Side-chain swaps in a minibinder against a DUF6980 family protein

The target is a bacterial DUF6980 family protein.

Target sequence: MNCKKYRELYEKHSKLPLSKEIWNSSLHGEWIRHQDNCKKDCADWTISQRIIARGYNPINFPCVHIADQVTQKCLDHPDPMNCPDILIIYSVQEKIYELPIRDGGKSGSKIDFCPWCGVALKPIKGNF

Starting binder: NDYILLVEYLLRNIRQMSDEELIEDVRFAKEHAKSREDKYMFKRLIRRAAKKIPGIEEEFLGQ

A model of the two together, with the target as the first chain:
């Protein structure tokens, strides 16, 4: 699967629940393999599409990896501090990014760089 | 092979799924679990889903 085909198939393959057609074909596996192995940034492109679908502009964030983490919502946990699957929290008041400490409190460890791409973290631009 | 990728995709996105959406994919995942490895992956999906939907483990992992 080339990058052009991968991106054409994004809407079909990103939709949840997965369609019966996807369950009955090998095409979704090929699509995921391309996302994971593409050297032409199809993974970053895919993350950008998710951020846009959530109603955010990816350019307002330090990188797409941070944007993906801080724009996620857990339907089961309205406060992201209470969601065990949330890795990074952005403090709007302090304008910092934290790794939550899961000790029953609300503390976190400040981070200054993206764990995935290494860019220096900056406050989110615009409305968040 | 492709089954494992489908189940891993669901596991990555389960936080953004409604209960109804997750139940639908769990039903298809059960139908398509053929190999021993598929059934192991299905059990992982159900254990994670049980944190969200009480009783789903009993419904889909029955005897």
């Amino acid at each position: 699967m080339n990058c052009k085909k991968y991106r054409e198939l994004y809407e079909k393959h990103s939709k949840l629940p997965l369609s019966k057609e996807i369950w009955n074909s090998s095409l979704h596996g090929e699509w995921i393999r391309h996302q994971d192995n593409c050297k032409k940034d199809c993974a970053d492109w895919t993350i950008s599409q998710r951020i846009i679908a959530r109603g955010y502009n990816p350019i307002n964030f330090p990188c797409v990896h941070i944007a993906d983490q801080v724009t996620q919502k857990c339907l089961d946990h309205p406060d992201p501090m209470n969601c065990p699957d949330i890795l990074i929290i952005y403090s709007v008041q302090e304008k910092i990014y934290e790794l939550p400490i899961r000790d029953g409190g609300k503390s976190g460890s400040k981070i200054d760089f993206c764990p995935w791409c290494g860019v220096a973290l900056k406050p989110i631009k615009g409305n968040f | 092979n492709d089954y494992i990728l489908l189940v891993e995709y669901l596991l990555r996105n389960i936080r953004q799924m409604s209960d109804e959406e997750l139940i639908e994919d769990v039903r298809f995942a059960k139908e398509h679990a053929k190999s021993r490895e598929d059934k192991y992956m299905f059990k992982r999906l159900i254990r994670r889903a049980a944190k969200k939907i009480p009783g789903i483990e009993e419904e889909f992992l029955g005897q």

All structures and binding effects here are computed predictions, not laboratory measurements.

The first mutant makes Q16R and F28L in the starting binder, which serves as the parent until something beats it. Binder Q16 grazes target Q72, K73 and L75, while F28 rests on target K20 and W23. The pair is expected to leave the complex about as strong, so the parent stays. L28 keeps both partners, suggesting a ring is dispensable there, and R16 lands near the like charges of target R50 and R54.

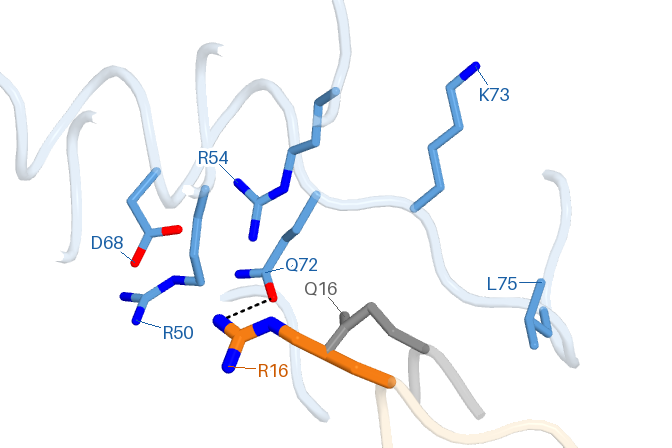
Q16R near target R50, R54, D68 and Q72, with the old side chain gray, the new one orange and target residues blue. Only one of the repeated predictions is pictured each time, with dashes for its possible hydrogen bonds; the text follows the consensus of the predictions, so the two can differ.

Next come D2Y and M17L. Binder D2 touches target S26 and forms a salt bridge with R33; M17, in a loop, leans on target L16. In silico this looks like a downgrade, and it is dropped. No reliable pose emerges, so the loss of the charge pair is only a possible cause.

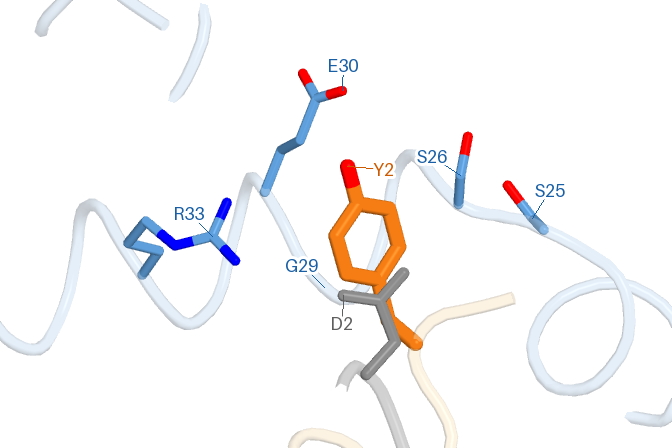
D2Y beside target S26 and R33.

L5V and D25M change both of the first two helices. Binder L5 lies against target G29, I32 and R33. D25 touches target P17 and hydrogen-bonds to the L18 backbone and W23. Predicted affinity falls sharply, and the parent stays. The mutant cannot be placed with confidence, leaving no contacts to explain the fall.

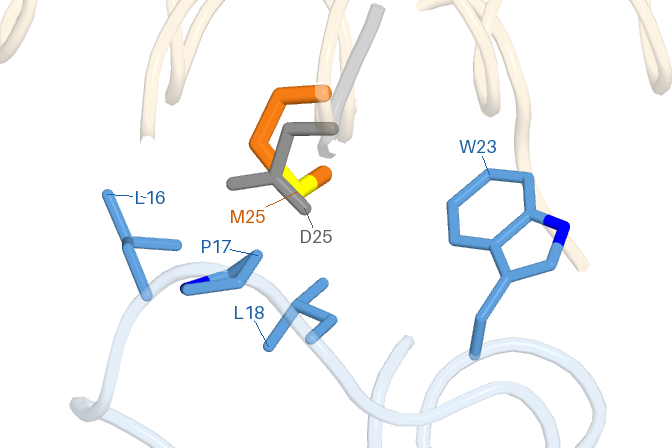
D25M with target L16, P17, L18 and W23.

L6K is paired with F28L. Binder L6 sits against target W23 and H28, and F28 against K20 and W23. This mutant is predicted to bind more strongly and becomes the parent. K6 keeps the leucine's partners, adds target L18, and hydrogen-bonds to the backbone of I22, W23 and S25, while L28 retains W23. Lysine plausibly fits because its greasy stem can pack while its amine reaches carbonyl oxygens, though the swap is not tested alone.

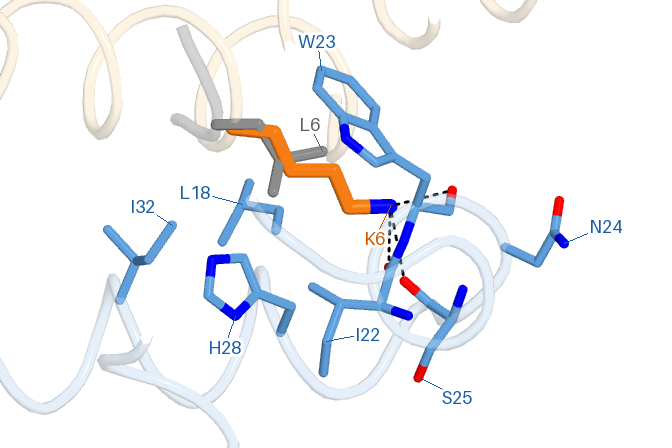
L6K among target I22, W23, S25 and H28.

Y3F and S18N follow. Binder Y3 rests on target W23, and S18 only brushes target L75. The computed call is no real difference, and neither is kept. Both contacts persist, so the tyrosine hydroxyl seems to matter little.

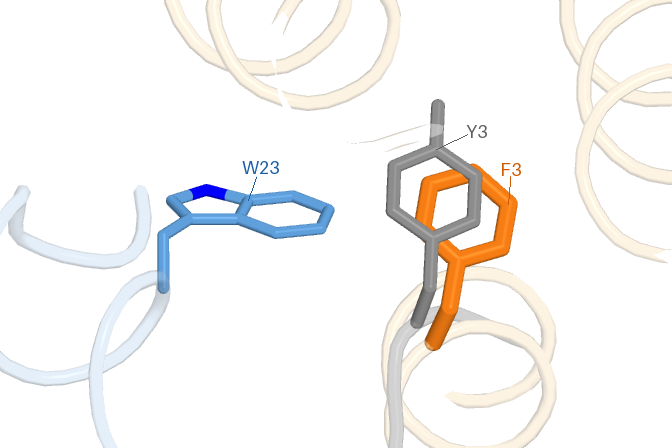
Y3F beside target W23.

In D2E with L10N, binder D2 starts against target S26, and L10 against L18 and W23. If these swaps are made, binding is likely to be far poorer, so they are discarded. E2 still touches S26, but N10 loses W23. A polar amide probably makes poor cover for this hydrophobic patch.

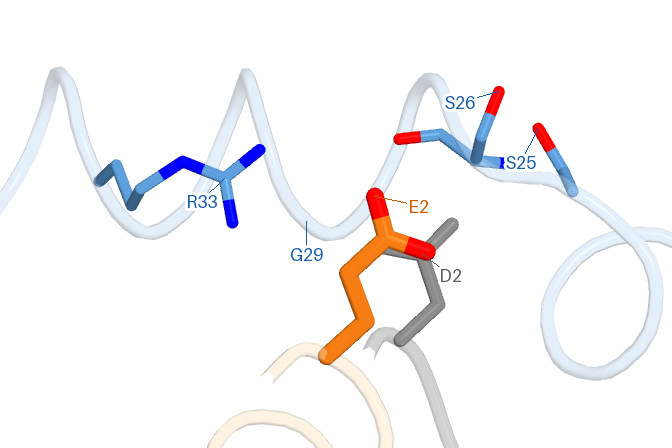
D2E near target S26 and R33.

E21R and R48N alter two charges. Binder E21 lies on target P17, while R48, in the third helix, hardly reaches target D76. The swaps are expected to weaken the complex greatly and are left behind. With no dependable pose, the cause remains open.

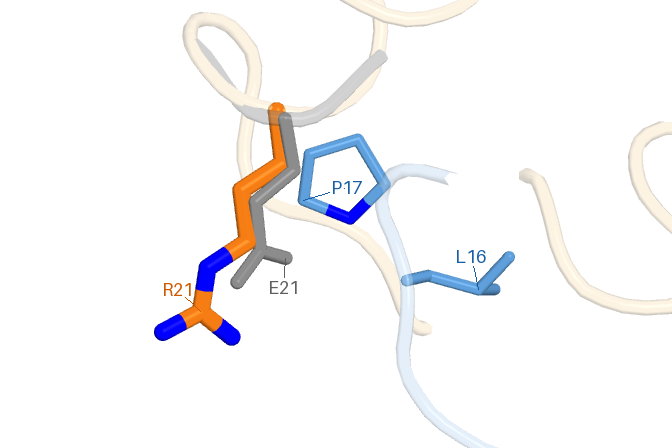
E21R beside target L16 and P17.

The next mutant carries V7I and R15K. Binder V7 skims target W23. R15 touches target C74, forms a salt bridge with D85, and makes a backbone-to-backbone hydrogen bond with L75. In silico it looks like a wash, and the parent stays. I7 remains peripheral, and K15 keeps everything except the salt bridge, which therefore seems expendable.

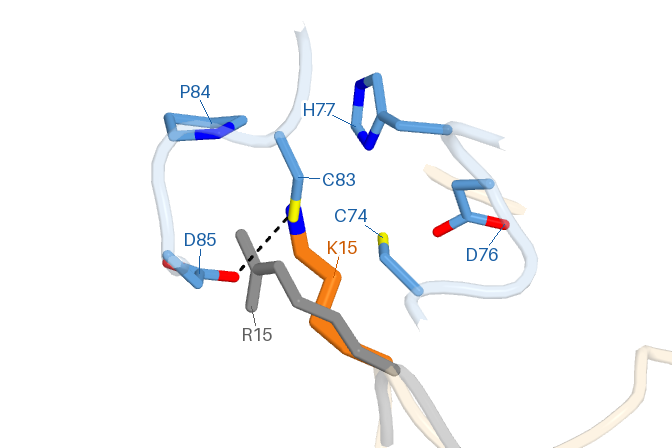
R15K with target C74 and D85.

R15I and E21P revisit the binder arginine by target C74, L75 and D85 and the glutamate on P17. The prediction is a large loss of affinity, and neither is kept. There is no trustworthy pose to read. Proline may disturb the second helix, but either swap could be responsible.

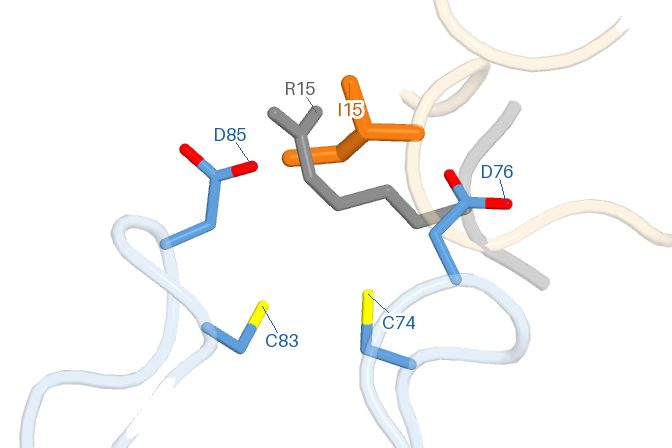
R15I laid onto the parent's pose, near target C74 and D85.

L5Q and Y9S both lie in the first helix. Binder L5 covers target G29, I32 and R33; Y9 hydrogen-bonds to the S14 backbone and nestles among L16, L18, W31 and I32. This mutant is modelled as a far weaker binder and is dropped. Q5 retains only G29, and S9 trades the ring's contacts for a hydrogen bond to target H28. That bond probably cannot repay so much lost hydrophobic packing.

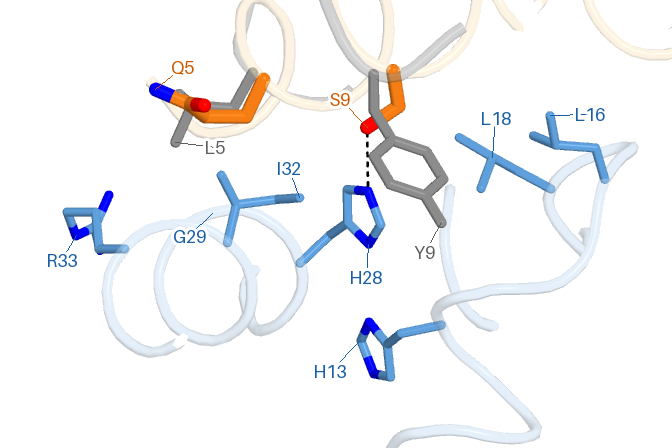
Y9S and L5Q with target L16, L18, H28, G29 and I32.

M17H and S18E change the binder loop, where M17 leans on target L16 and S18 grazes L75. The computed call is much worse, so the parent stays. The pose is too uncertain to say why.

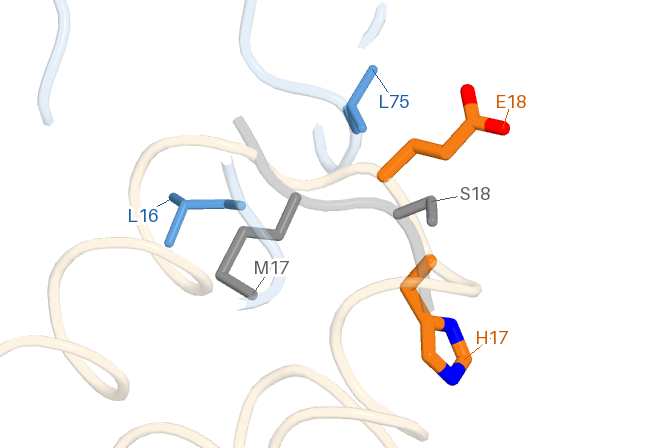
M17H and S18E laid onto the parent's pose, by target L16 and L75.

N13Q lengthens the binder side chain on target L16, and E24D shortens one on P17. With both made, binding is likely to be poorer, and they are set aside. Each keeps its partner, while elsewhere binder K6 loses target L18 and other hydrogen bonds appear. The contacts give no clear explanation.

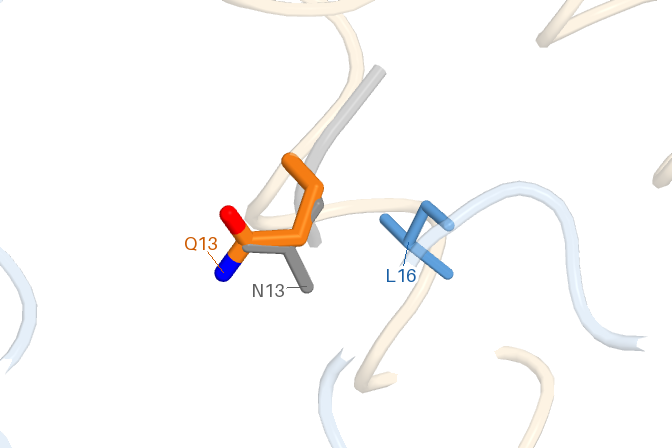
N13Q beside target L16.

K6L comes with R15F. Binder K6 packs by target W23 and bonds to the neighboring backbone, while R15 meets C74, L75 and D85. The pair is expected to weaken the complex and is not kept. F15 spreads onto target D76, H77 and P84, but the D85 salt bridge goes, and L6 cannot make the lysine's hydrogen bonds. This supports a role for K6 without isolating it.

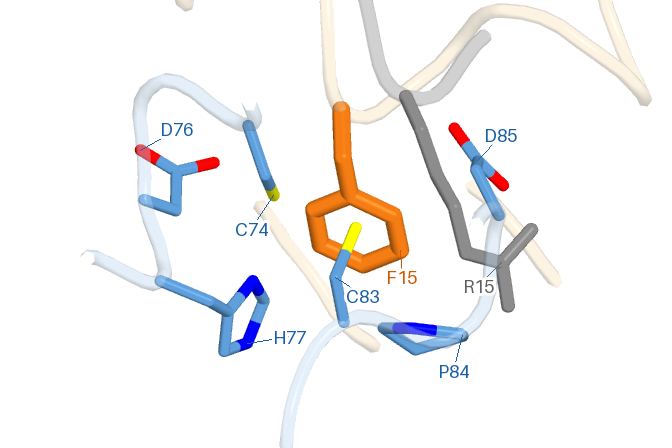
R15F among target C74, D76, H77, P84 and D85.

D25F and L28F add two rings. Binder D25 touches target P17 and hydrogen-bonds to L18 and W23; L28 rests on W23. In silico this looks like a step down, so the parent stays. F25 lies on L18 and W23 without the hydrogen bonds or P17, and F28 regains target K20. Binder K6 loses contact with target L18 and I22, perhaps through crowding.

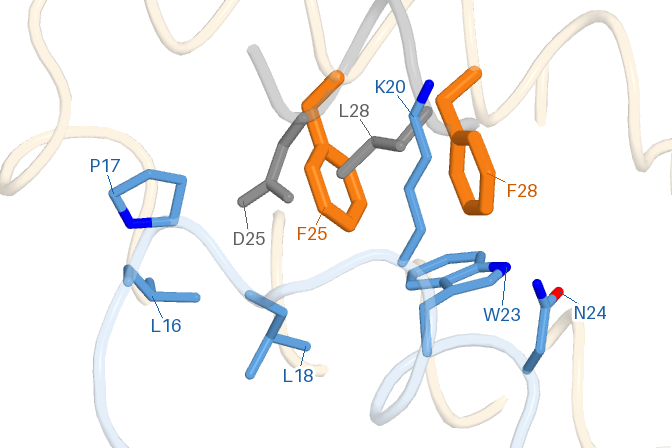
D25F and L28F with target P17, L18, K20 and W23.

D19H is combined with D25M. Binder D19 has no lasting contact, though it sat near acidic target D76 in the starting design, and D25 meets P17, L18 and W23. Predicted affinity rises, giving a new parent. H19 hydrogen-bonds to D76, and M25 packs against P17 and L18. Removing acids beside an acid and a greasy patch may help. D25M fared badly alongside L5V earlier, so its effect may depend on context.

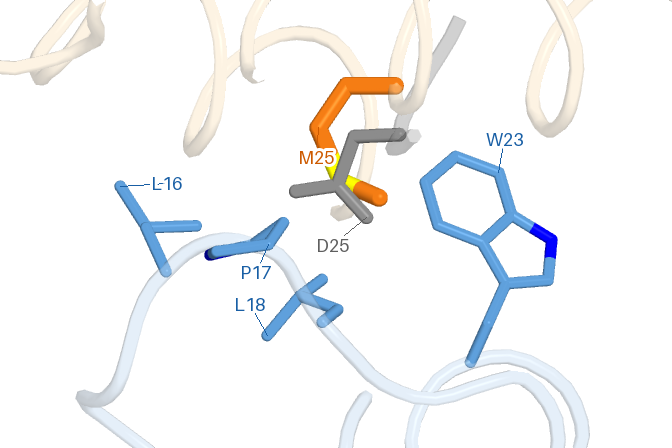
D25M against target P17 and L18.

E24D returns with R48M. Binder E24 touches target P17, and R48 now forms a salt bridge with D85. The mutant is predicted to bind about as well as the parent, which stays. Neither new residue holds a contact, suggesting that both old ones contribute little.

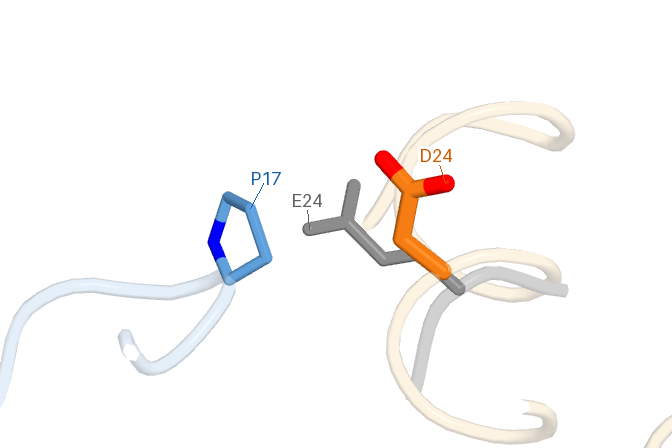
E24D near target P17.

R15P and Q16R alter neighbors at the end of the first helix. Binder R15 hydrogen-bonds to target Q72 and the D85 backbone, while Q16 just brushes L75. The computed call is better, and both are carried forward. P15 rests on D85. R16 packs against target R50 and forms a salt bridge with D68, despite the positive charges of R50 and R54. The first mutant's R16 lacked that bridge, so proline may help position it.

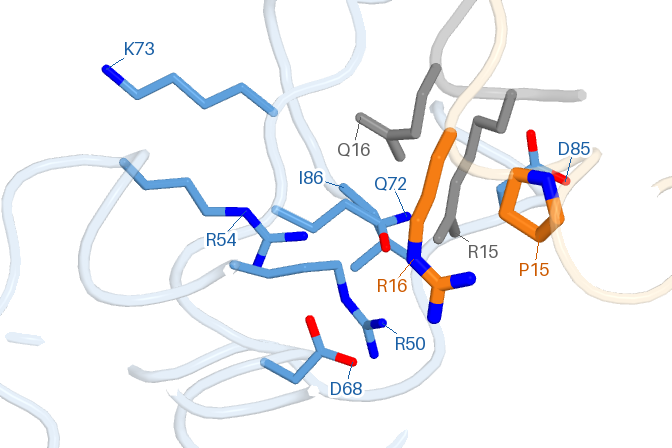
R15P and Q16R with target R50, R54, D68 and D85.

L5V reappears with H32G. Binder L5 now touches only target R33, and H32 lies on W23 and hydrogen-bonds to N24. With these swaps, binding is likely to be better, and the mutant becomes the parent. G32 makes no stable contact, but V5 and binder K6 both gain target I32, and binder E21 and M25 gain L16. Smaller side chains may let the helices settle differently. Valine accompanied a large loss earlier, so it is not good in every setting.

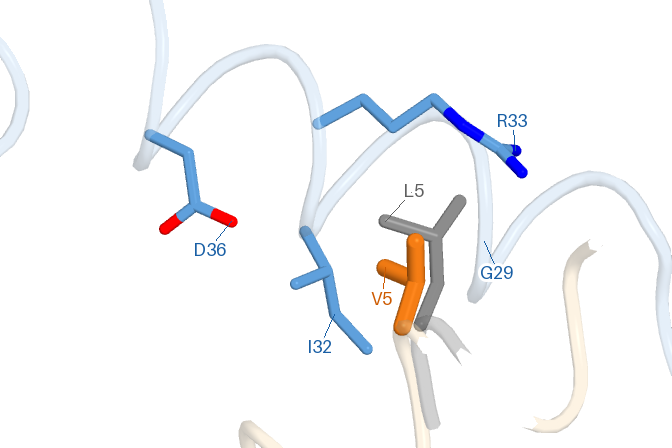
L5V beside target I32 and R33.

E24P and R48A replace the binder glutamate on target P17 and the arginine paired with D85. They are expected to leave the complex essentially unchanged and are not adopted. P24 still touches P17 and A48 loses the salt bridge, again suggesting tolerant positions.

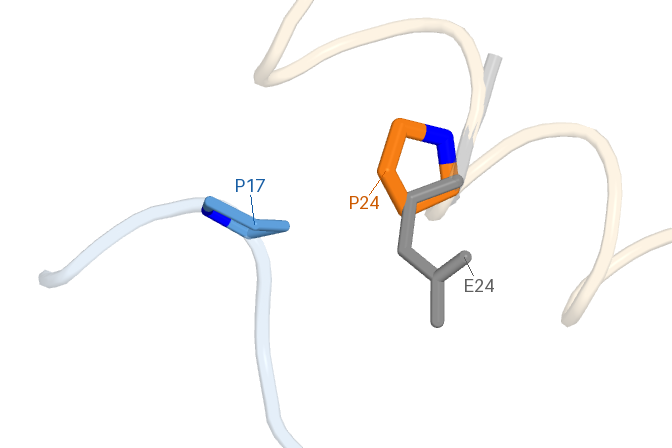
E24P beside target P17.

The best design overall carries L5V, L6K, R15P, Q16R, D19H, D25M, F28L and H32G. It is predicted to bind far better than the start, with a confidently modelled interface.

Final binder: NDYIVKVEYLLRNIPRMSHEELIEMVRLAKEGAKSREDKYMFKRLIRRAAKKIPGIEEEFLGQ

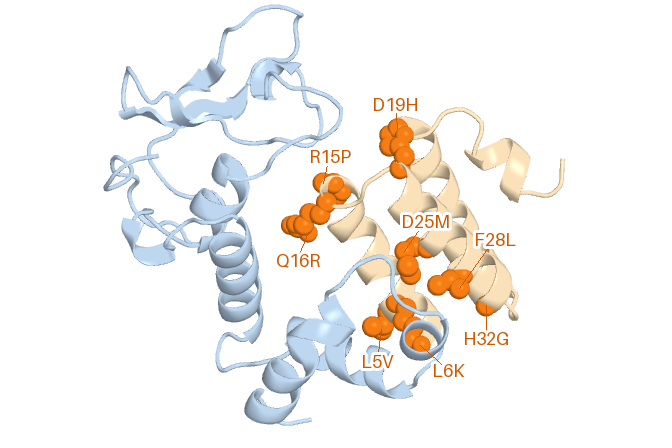
The final complex, with the target pale blue, the binder pale orange and side chains that differ from the start as orange spheres.

The predictions favor a binder that covers the target's hydrophobic surface at L16, P17, L18, W23, W31 and I32. On the binder, that means an aromatic ring at 9, leucine at 10 and 28, and, in the right company, valine at 5 and flexible methionine at 25. Lysine at 6 suits the exposed backbone around target W23 and S25. At the rim, the favored design pairs binder D2 with target R33, H19 with D76, and R16, preceded by proline, with D68.

Binder positions 24 and 48 appear tolerant, and 32 needs no side chain. The predictions discourage polar replacements at 5, 9 and 10, added rings at 25 and 28 together, and the tested changes at 17 and 21. Because every swap came with a partner, these preferences are inferences about combinations.